The target is a bacterial SRPBCC family protein: MKYSVSITIDKPVDEVIALFDNVDNMKKWMEGLESFEHISGTPGEVGAKSRLEFKMGKREIEMIETITAKNLPEEFTGTYEAKGVFNIVKNSFEPLPDNKTKYSTEQEFQFKGFMKIIGLLMPGAFKKQSMKYLRDFKTFAESQ

The starting binder is an antibody Fv: VH: QVQLQQSRAELARPGASVKMSCKASGYTFTDNLMQWVKQRPGQALEWIGYIIAEFPYIKNNQKFKDKATLTADKSSSTAYMQLSSLTSDDSAVYYCARRLNGRVYWGQGTTLTVSS VL: DIVLTQSPAILSVTPGDSVSLSCRASQSEDSVHHWYQQRSHESPRLLITYDTDLTSGIPSRFSGNGSGTDFTLNINSVETEDFGMYFCQQFTPNSATFGGGTKLEIK

Folding the sequences together gives this model.
Amino acid sequence: MKYSVSITIDKPVDEVIALFDNVDNMKKWMEGLESFEHISGTPGEVGAKSRLEFKMGKREIEMIETITAKNLPEEFTGTYEAKGVFNIVKNSFEPLPDNKTKYSTEQEFQFKGFMKIIGLLMPGAFKKQSMKYLRDFKTFAESQ
Amino acid sequence: QVQLQQSRAELARPGASVKMSCKASGYTFTDNLMQWVKQRPGQALEWIGYIIAEFPYIKNNQKFKDKATLTADKSSSTAYMQLSSLTSDDSAVYYCARRLNGRVYWGQGTTLTVSS
Amino acid sequence: DIVLTQSPAILSVTPGDSVSLSCRASQSEDSVHHWYQQRSHESPRLLITYDTDLTSGIPSRFSGNGSGTDFTLNINSVETEDFGMYFCQQFTPNSATFGGGTKLEIK
Repeated sequence: MKYSVSITIDKPVDEVIALFDNVDNMKKWMEGLESFEHISGTPGEVGAKSRLEFKMGKREIEMIETITAKNLPEEFTGTYEAKGVFNIVKNSFEPLPDNKTKYSTEQEFQFKGFMKIIGLLMPGAFKKQSMKYLRDFKTFAESQ
Repeated sequence: QVQLQQSRAELARPGASVKMSCKASGYTFTDNLMQWVKQRPGQALEWIGYIIAEFPYIKNNQKFKDKATLTADKSSSTAYMQLSSLTSDDSAVYYCARRLNGRVYWGQGTTLTVSS
Repeated sequence: DIVLTQSPAILSVTPGDSVSLSCRASQSEDSVHHWYQQRSHESPRLLITYDTDLTSGIPSRFSGNGSGTDFTLNINSVETEDFGMYFCQQFTPNSATFGGGTKLEIK
């Protein structure tokens, strides 16, 4: 399953990137994120692995993030592995007129087991959640 | 172009059973979601259940758990709904609807009339 | 059980008016919402999918918005072909409940 989403942020691209690339900010805008723990590699660099723990309603979700590409503003790509789900997220930032930024993500999901059923049943739910993260980041970034 | 062709109108007596069909054409039958919907004249749409034929994965509205049985035949690209123990309350138009590539396609409806 | 409440039940307007139709869900966890149009004696037609996405081939005067439990279908400058019934549907892994409908009729 593949899709792209984007949003316009009313801040200059360099400011947006500084906020995005600061791990301490993740809990401030990512609803449900309970912990972010570095596991291996050099923090913030390609090959770095981190454990993320989310609580979403009654569900607790653990994912392993791996940074696979970093060339901001054009690209920050991570992979996210959880039970039955492998997700590839390519982030890109484009400066716009009037000191604004277009933040875009290209998303790919690969499902196994029961998650194949959910992916077939509710493919739009994933895009909906991705847009929620973009809106929450926009709100956070514009408040700083 | 995707089309859903439903079986012809049915006239049945109380206590009987009927089995309706919904045949897909214009696209290869796959692990797509097929839903079934009831509508009595002048009333709202009421979901009966849905099926994904691959697994299969079947979910029924609890109201229809003992009334409606959903099946599918991949080789003929046809979904089926059997209604049992018919009463006059089962008189309605029944639709099938398929979700494919982010779109929902509706059949023309099958009218069931249950009369004594 | 999931309940979808649509309001108003009947909306009488003149062609050219702009209107908003409401759908409220009793819960929204793990759900997406769709909007359908049904003209007299026809099968339903998908207008809005996944809360806000306009279906290909539907005029741009239709739009959907909302989040959580509150959803709205907007029709800018109603045309004569728009009169009929409108239904919202909430889709979850366990259900696909419809609202009671809103009848859009000519004043």

The site lies mainly along the target's helical stretch from F114 to K128, broken by a loop at M122, with K58 and R59 contributed by a separate loop and strand. Numbering is sequential along each chain, and antibody residues carry a VH or VL prefix. Every structure and binding verdict here comes from computation rather than experiment. Each variant is compared with the reference, the best design so far.

Is it worth combining VH D31S, VL E29Y and VL D51G? These acidic residues sit in CDR-H1, CDR-L1 and CDR-L2, with unknown partners, since the starting antibody cannot be placed reliably on the target. Probably not: binding is predicted to fall. The variant sheds negative charge, which might matter near a lysine-bearing site, but its placement is also uncertain.

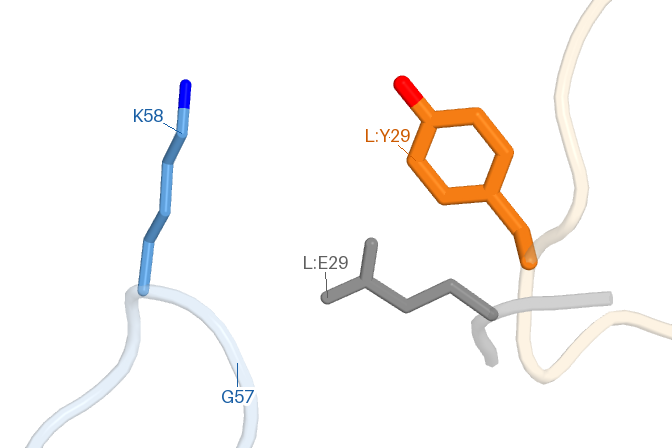
VL E29Y near target G57 and K58, with the old side chain gray, the new one orange and target residues blue. In every panel, a dashed line is a polar contact in that particular model; a bond that most other predictions lack is treated as absent in the text.

What are VH F55W and VL S31Q likely to do to binding? Neither original residue, in CDR-H2 and CDR-L1 respectively, has an established partner. They likely diminish it. Both side chains grow, but no dependable binding geometry emerges to explain the loss.

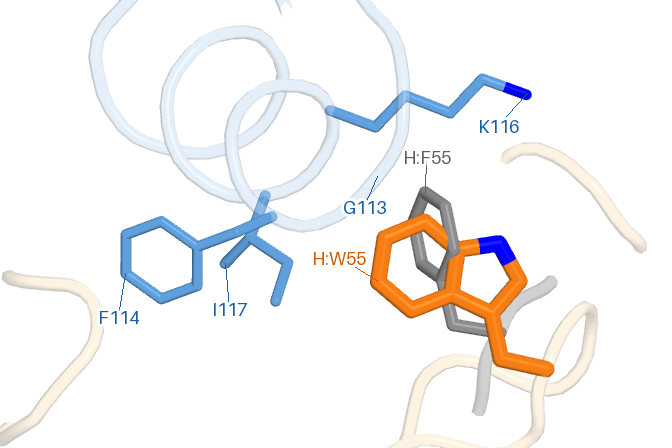
VH F55W with target F114, K116 and I117, the old binder overlaid on the new pose.

Is binding preserved, improved or reduced following VL D51Y alone? This CDR-L2 aspartate's contacts are unknown. Reduced, the prediction says. Trading its charge for an aromatic ring leaves the complex unresolved.

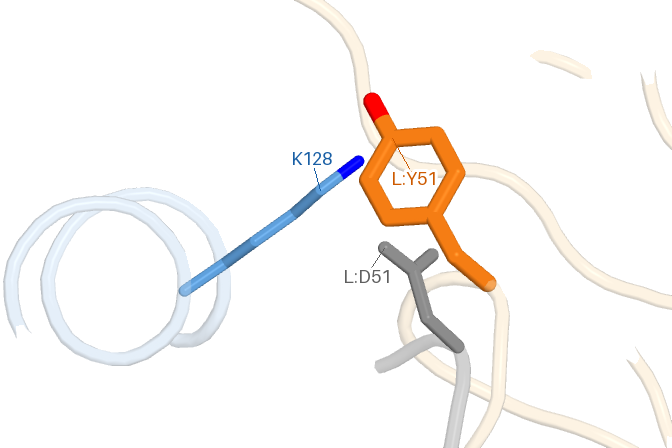
VL D51Y beside target K128.

Good or bad for binding: VH F55V with VH R99K? Neither the CDR-H2 ring nor the CDR-H3 arginine can be assigned a contact. Neither good nor bad, by prediction. One side chain stays hydrophobic and the other positive, and the docking stays uncertain.

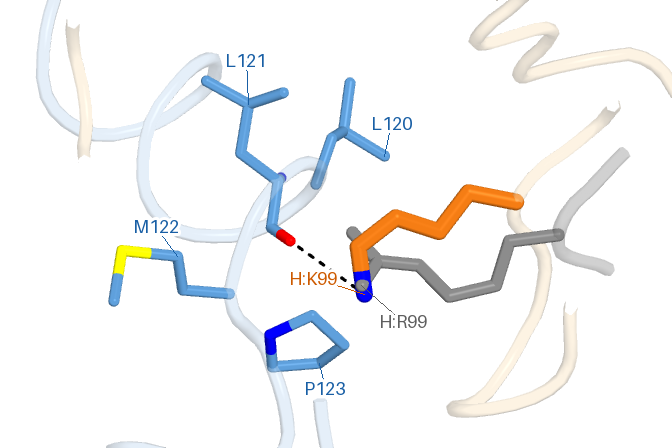
VH R99K with target L120 through P123.

Would VH I52G be worth making? What this CDR-H2 isoleucine touches is unclear. Probably not, as weaker binding is expected. Glycine removes a hydrophobic side chain and frees the backbone, either of which could hurt, though no trustworthy structure shows how.

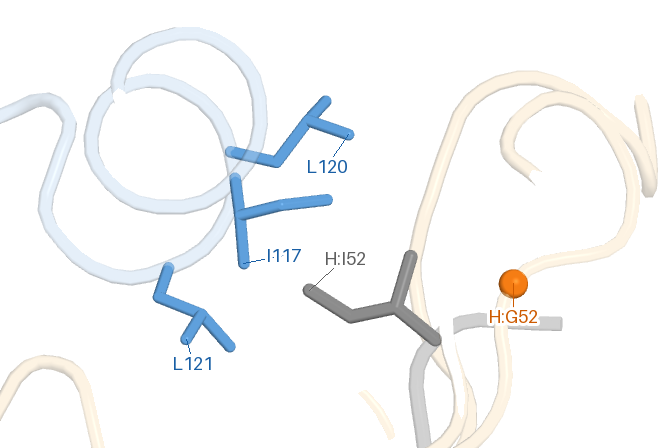
VH I52G with target I117, L120 and L121.

How are VH Y50N, VL D51T and VL T92V likely to affect binding? These positions, in CDR-H2, CDR-L2 and CDR-L3, also lack defined partners. They likely weaken it. Placement remains doubtful, and the loss cannot be pinned on any one substitution.

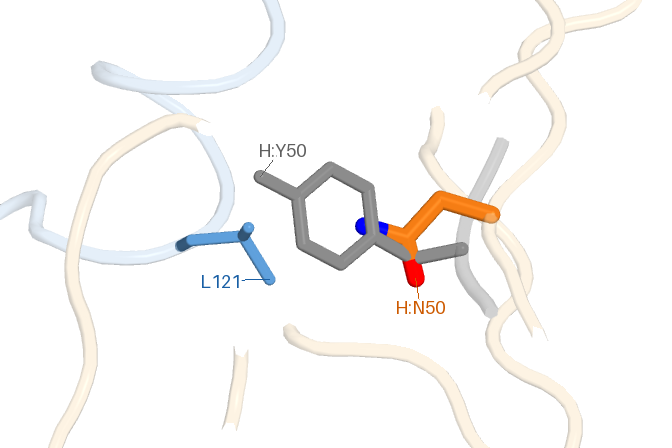
VH Y50N near target L121, the old binder overlaid on the new pose.

Does VL F91Y preserve, improve or reduce binding? The CDR-L3 phenylalanine has no known contact. Binding is predicted to be roughly preserved. Adding a hydroxyl is a small change, and the complex is no better defined. The starting design remains the reference.

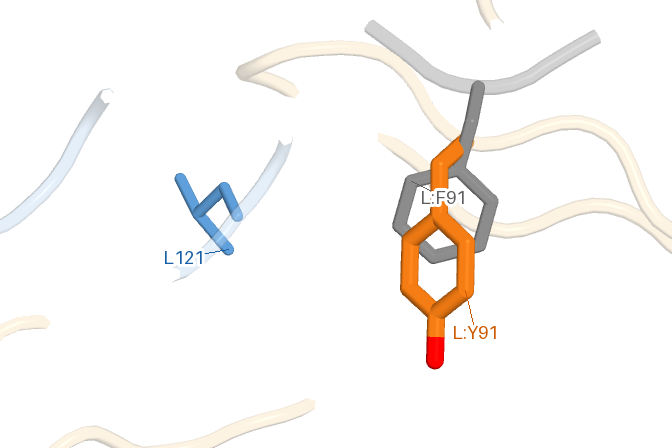
VL F91Y beside target L121.

Is VL T52D good or bad for binding? The CDR-L2 threonine has no identifiable partner. Good, with a large predicted gain. The antibody now takes up a credible position, with VL D52 forming a salt bridge to target K128. Its neighbor VL D53 pairs with the same lysine, so the added carboxylate probably helps anchor the loop in a way neutral threonine cannot. This variant becomes the reference.

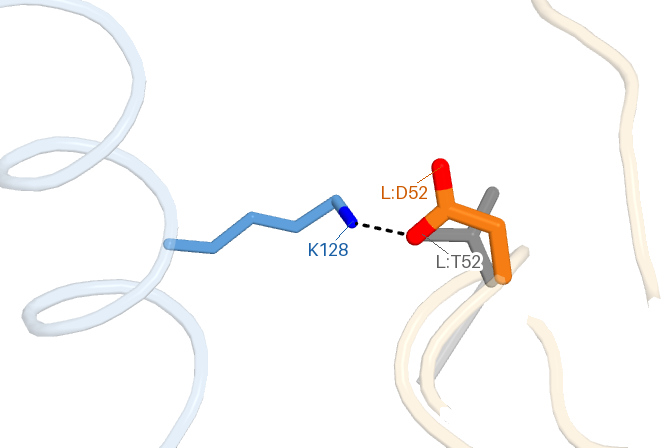
VL T52D with target K128, the old binder overlaid on the new pose.

Are VH D31N and VH L33K worth adding? In CDR-H1, the aspartate grazes target L120 and the leucine rests against L121. Probably not: predicted binding falls sharply, and the reliable docking is lost. Putting a charged lysine against a hydrophobic leucine is a plausible cause, although VH D31N may contribute.

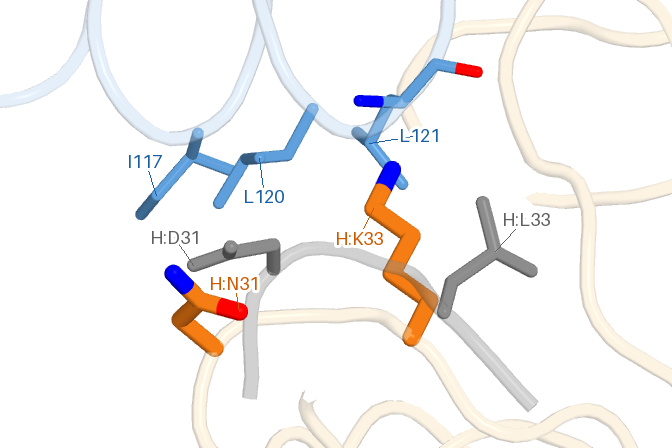
VH L33K and VH D31N with target I117, L120 and L121, the variant overlaid on the earlier design's pose.

What should we expect from VH F55L, VL F91L and VL P93N? VH F55 lies against target K116, I117 and L120, VL F91 meets L121, and VL P93, in CDR-L3, covers I118 and M122. Binding is likely to be greatly diminished. The model can no longer place the antibody with confidence. Two rings give way to smaller leucines and a rigid proline to polar asparagine, which together may undo the hydrophobic fit.

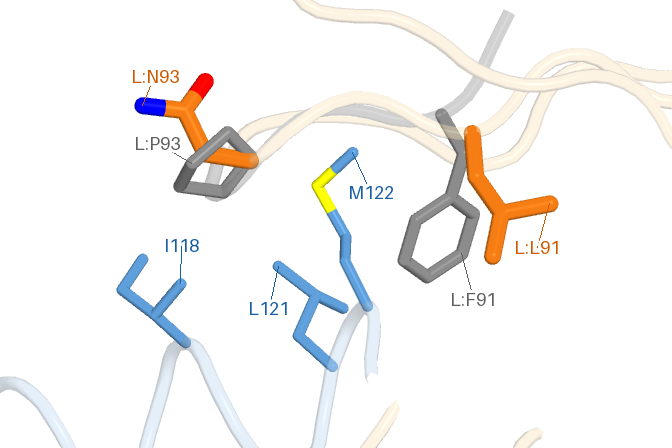
VL P93N and VL F91L with target I118, L121 and M122.

Is binding preserved, improved or reduced following VH L33I, VL Y50A and VL P93L? VH L33 contacts target L121, and VL P93 contacts I118 and M122. VL Y50, in CDR-L2, lies along G124, A125 and K128 and hydrogen-bonds to the G124 backbone. Reduced, in the model.

VH I33 adds a contact with L120, VL L93 adds one with F114, and VH E54 gains a salt bridge to K116. But VL A50 keeps no lasting hold on the target, both aspartate bridges to K128 disappear, and VH Y57 leaves F114. The tyrosine may be what seats CDR-L2 against the helix, though it is not changed alone.

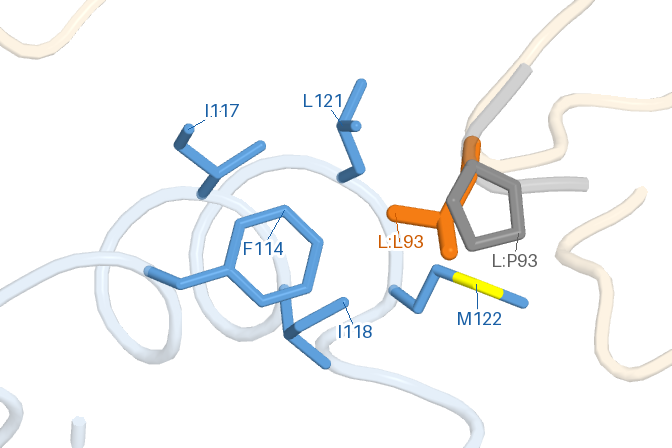
VL P93L with target F114, I118 and M122.

Good or bad for binding: VH L33V, VH F55V and VH Y57F? VH L33 meets target L121, VH F55 spans K116, I117 and L120, and VH Y57, in CDR-H2, touches F114 and I117. Neither, with little change predicted. VH V33 retains L121, while VH V55 and VH F57 hold only I117, and VH R99 loses a hydrogen bond to the L121 backbone. The contacts do not explain why this thinner interface fares as well. The reference is unchanged.

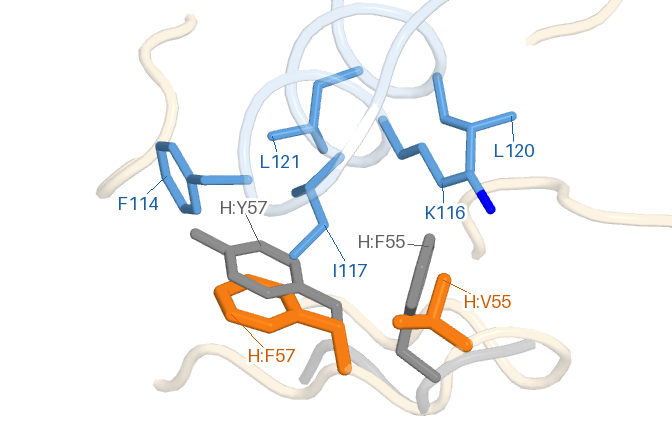
VH F55V and VH Y57F with target F114, K116, I117 and L120.

Is it worth pairing VH G102D, in CDR-H3, with VL D51Y? Neither original residue consistently touches the target. Probably, yes: a gain in binding is predicted. VH D102 makes no stable contact and VL Y51 only brushes target K128, so the contacts offer little explanation. Since VL D51Y alone sets the starting design back, any benefit from it may depend on VL D52 or VH D102. Both substitutions join the reference.

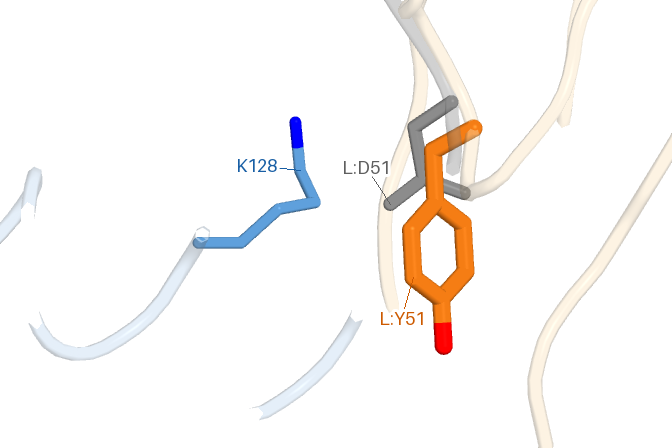
VL D51Y next to target K128.

What are VH L33V, VH Y57F and VL F91W likely to do to binding? In the current reference, VH L33 only skims target L121, VL F91 skims L121 and M122, and VH Y57 sits against F114 and I117. They likely enhance it. VH V33 nestles against L120 and L121, VL W91 presses on L121, VH F57 keeps both partners, and VH I52 picks up I117. A closer hydrophobic fit around L121 is a reasonable explanation. The two VH substitutions give no net gain alongside VH F55V in the earlier reference, so credit belongs to the combination, and all three are kept.

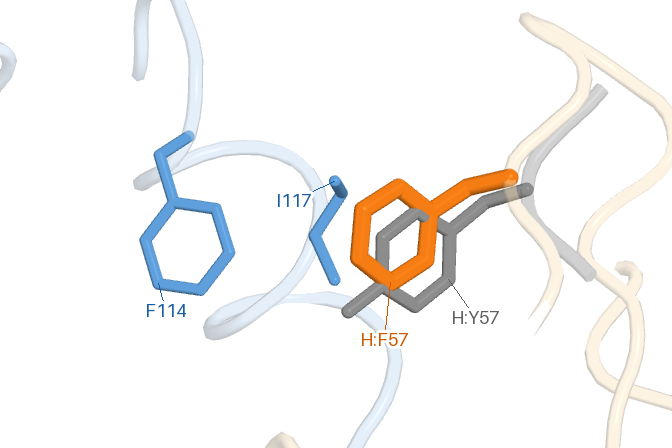
VH Y57F with target F114 and I117.

The best design therefore carries VH L33V, Y57F and G102D, and VL D51Y, T52D and F91W. It is predicted to bind far better than the start, with moderate confidence in the modelled interface.

Its sequence is: VH: QVQLQQSRAELARPGASVKMSCKASGYTFTDNVMQWVKQRPGQALEWIGYIIAEFPFIKNNQKFKDKATLTADKSSSTAYMQLSSLTSDDSAVYYCARRLNDRVYWGQGTTLTVSS VL: DIVLTQSPAILSVTPGDSVSLSCRASQSEDSVHHWYQQRSHESPRLLITYYDDLTSGIPSRFSGNGSGTDFTLNINSVETEDFGMYFCQQWTPNSATFGGGTKLEIK

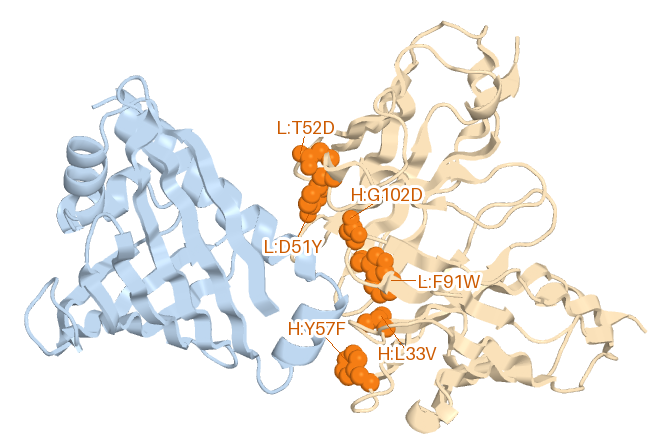
The final complex, with the target pale blue, the binder pale orange and side chains that differ from the start as orange spheres.

For this target, the predictions favor a hydrophobic center flanked by acidic residues. The clearest lesson is aspartate at VL 52, which joins VL D53 at target K128, while VL Y50 hydrogen-bonds to the G124 backbone. VL E29 and VL D30 pair with target K58 and R59, although their contribution is never isolated.

In the center, target L120 and L121 suit a compact nonpolar residue at VH 33, with aromatics at VH 50 and VL 91 against L121. VH I52, F55 and F57 cover the region around I117, VL P93 meets F114 and I118, and VL V32 meets M122.

The predictions argue against glycine at VH 52 and, less directly because other substitutions accompany them, against a charge at VH 33, a polar residue at VL 93 and removal of the VL Y50 ring.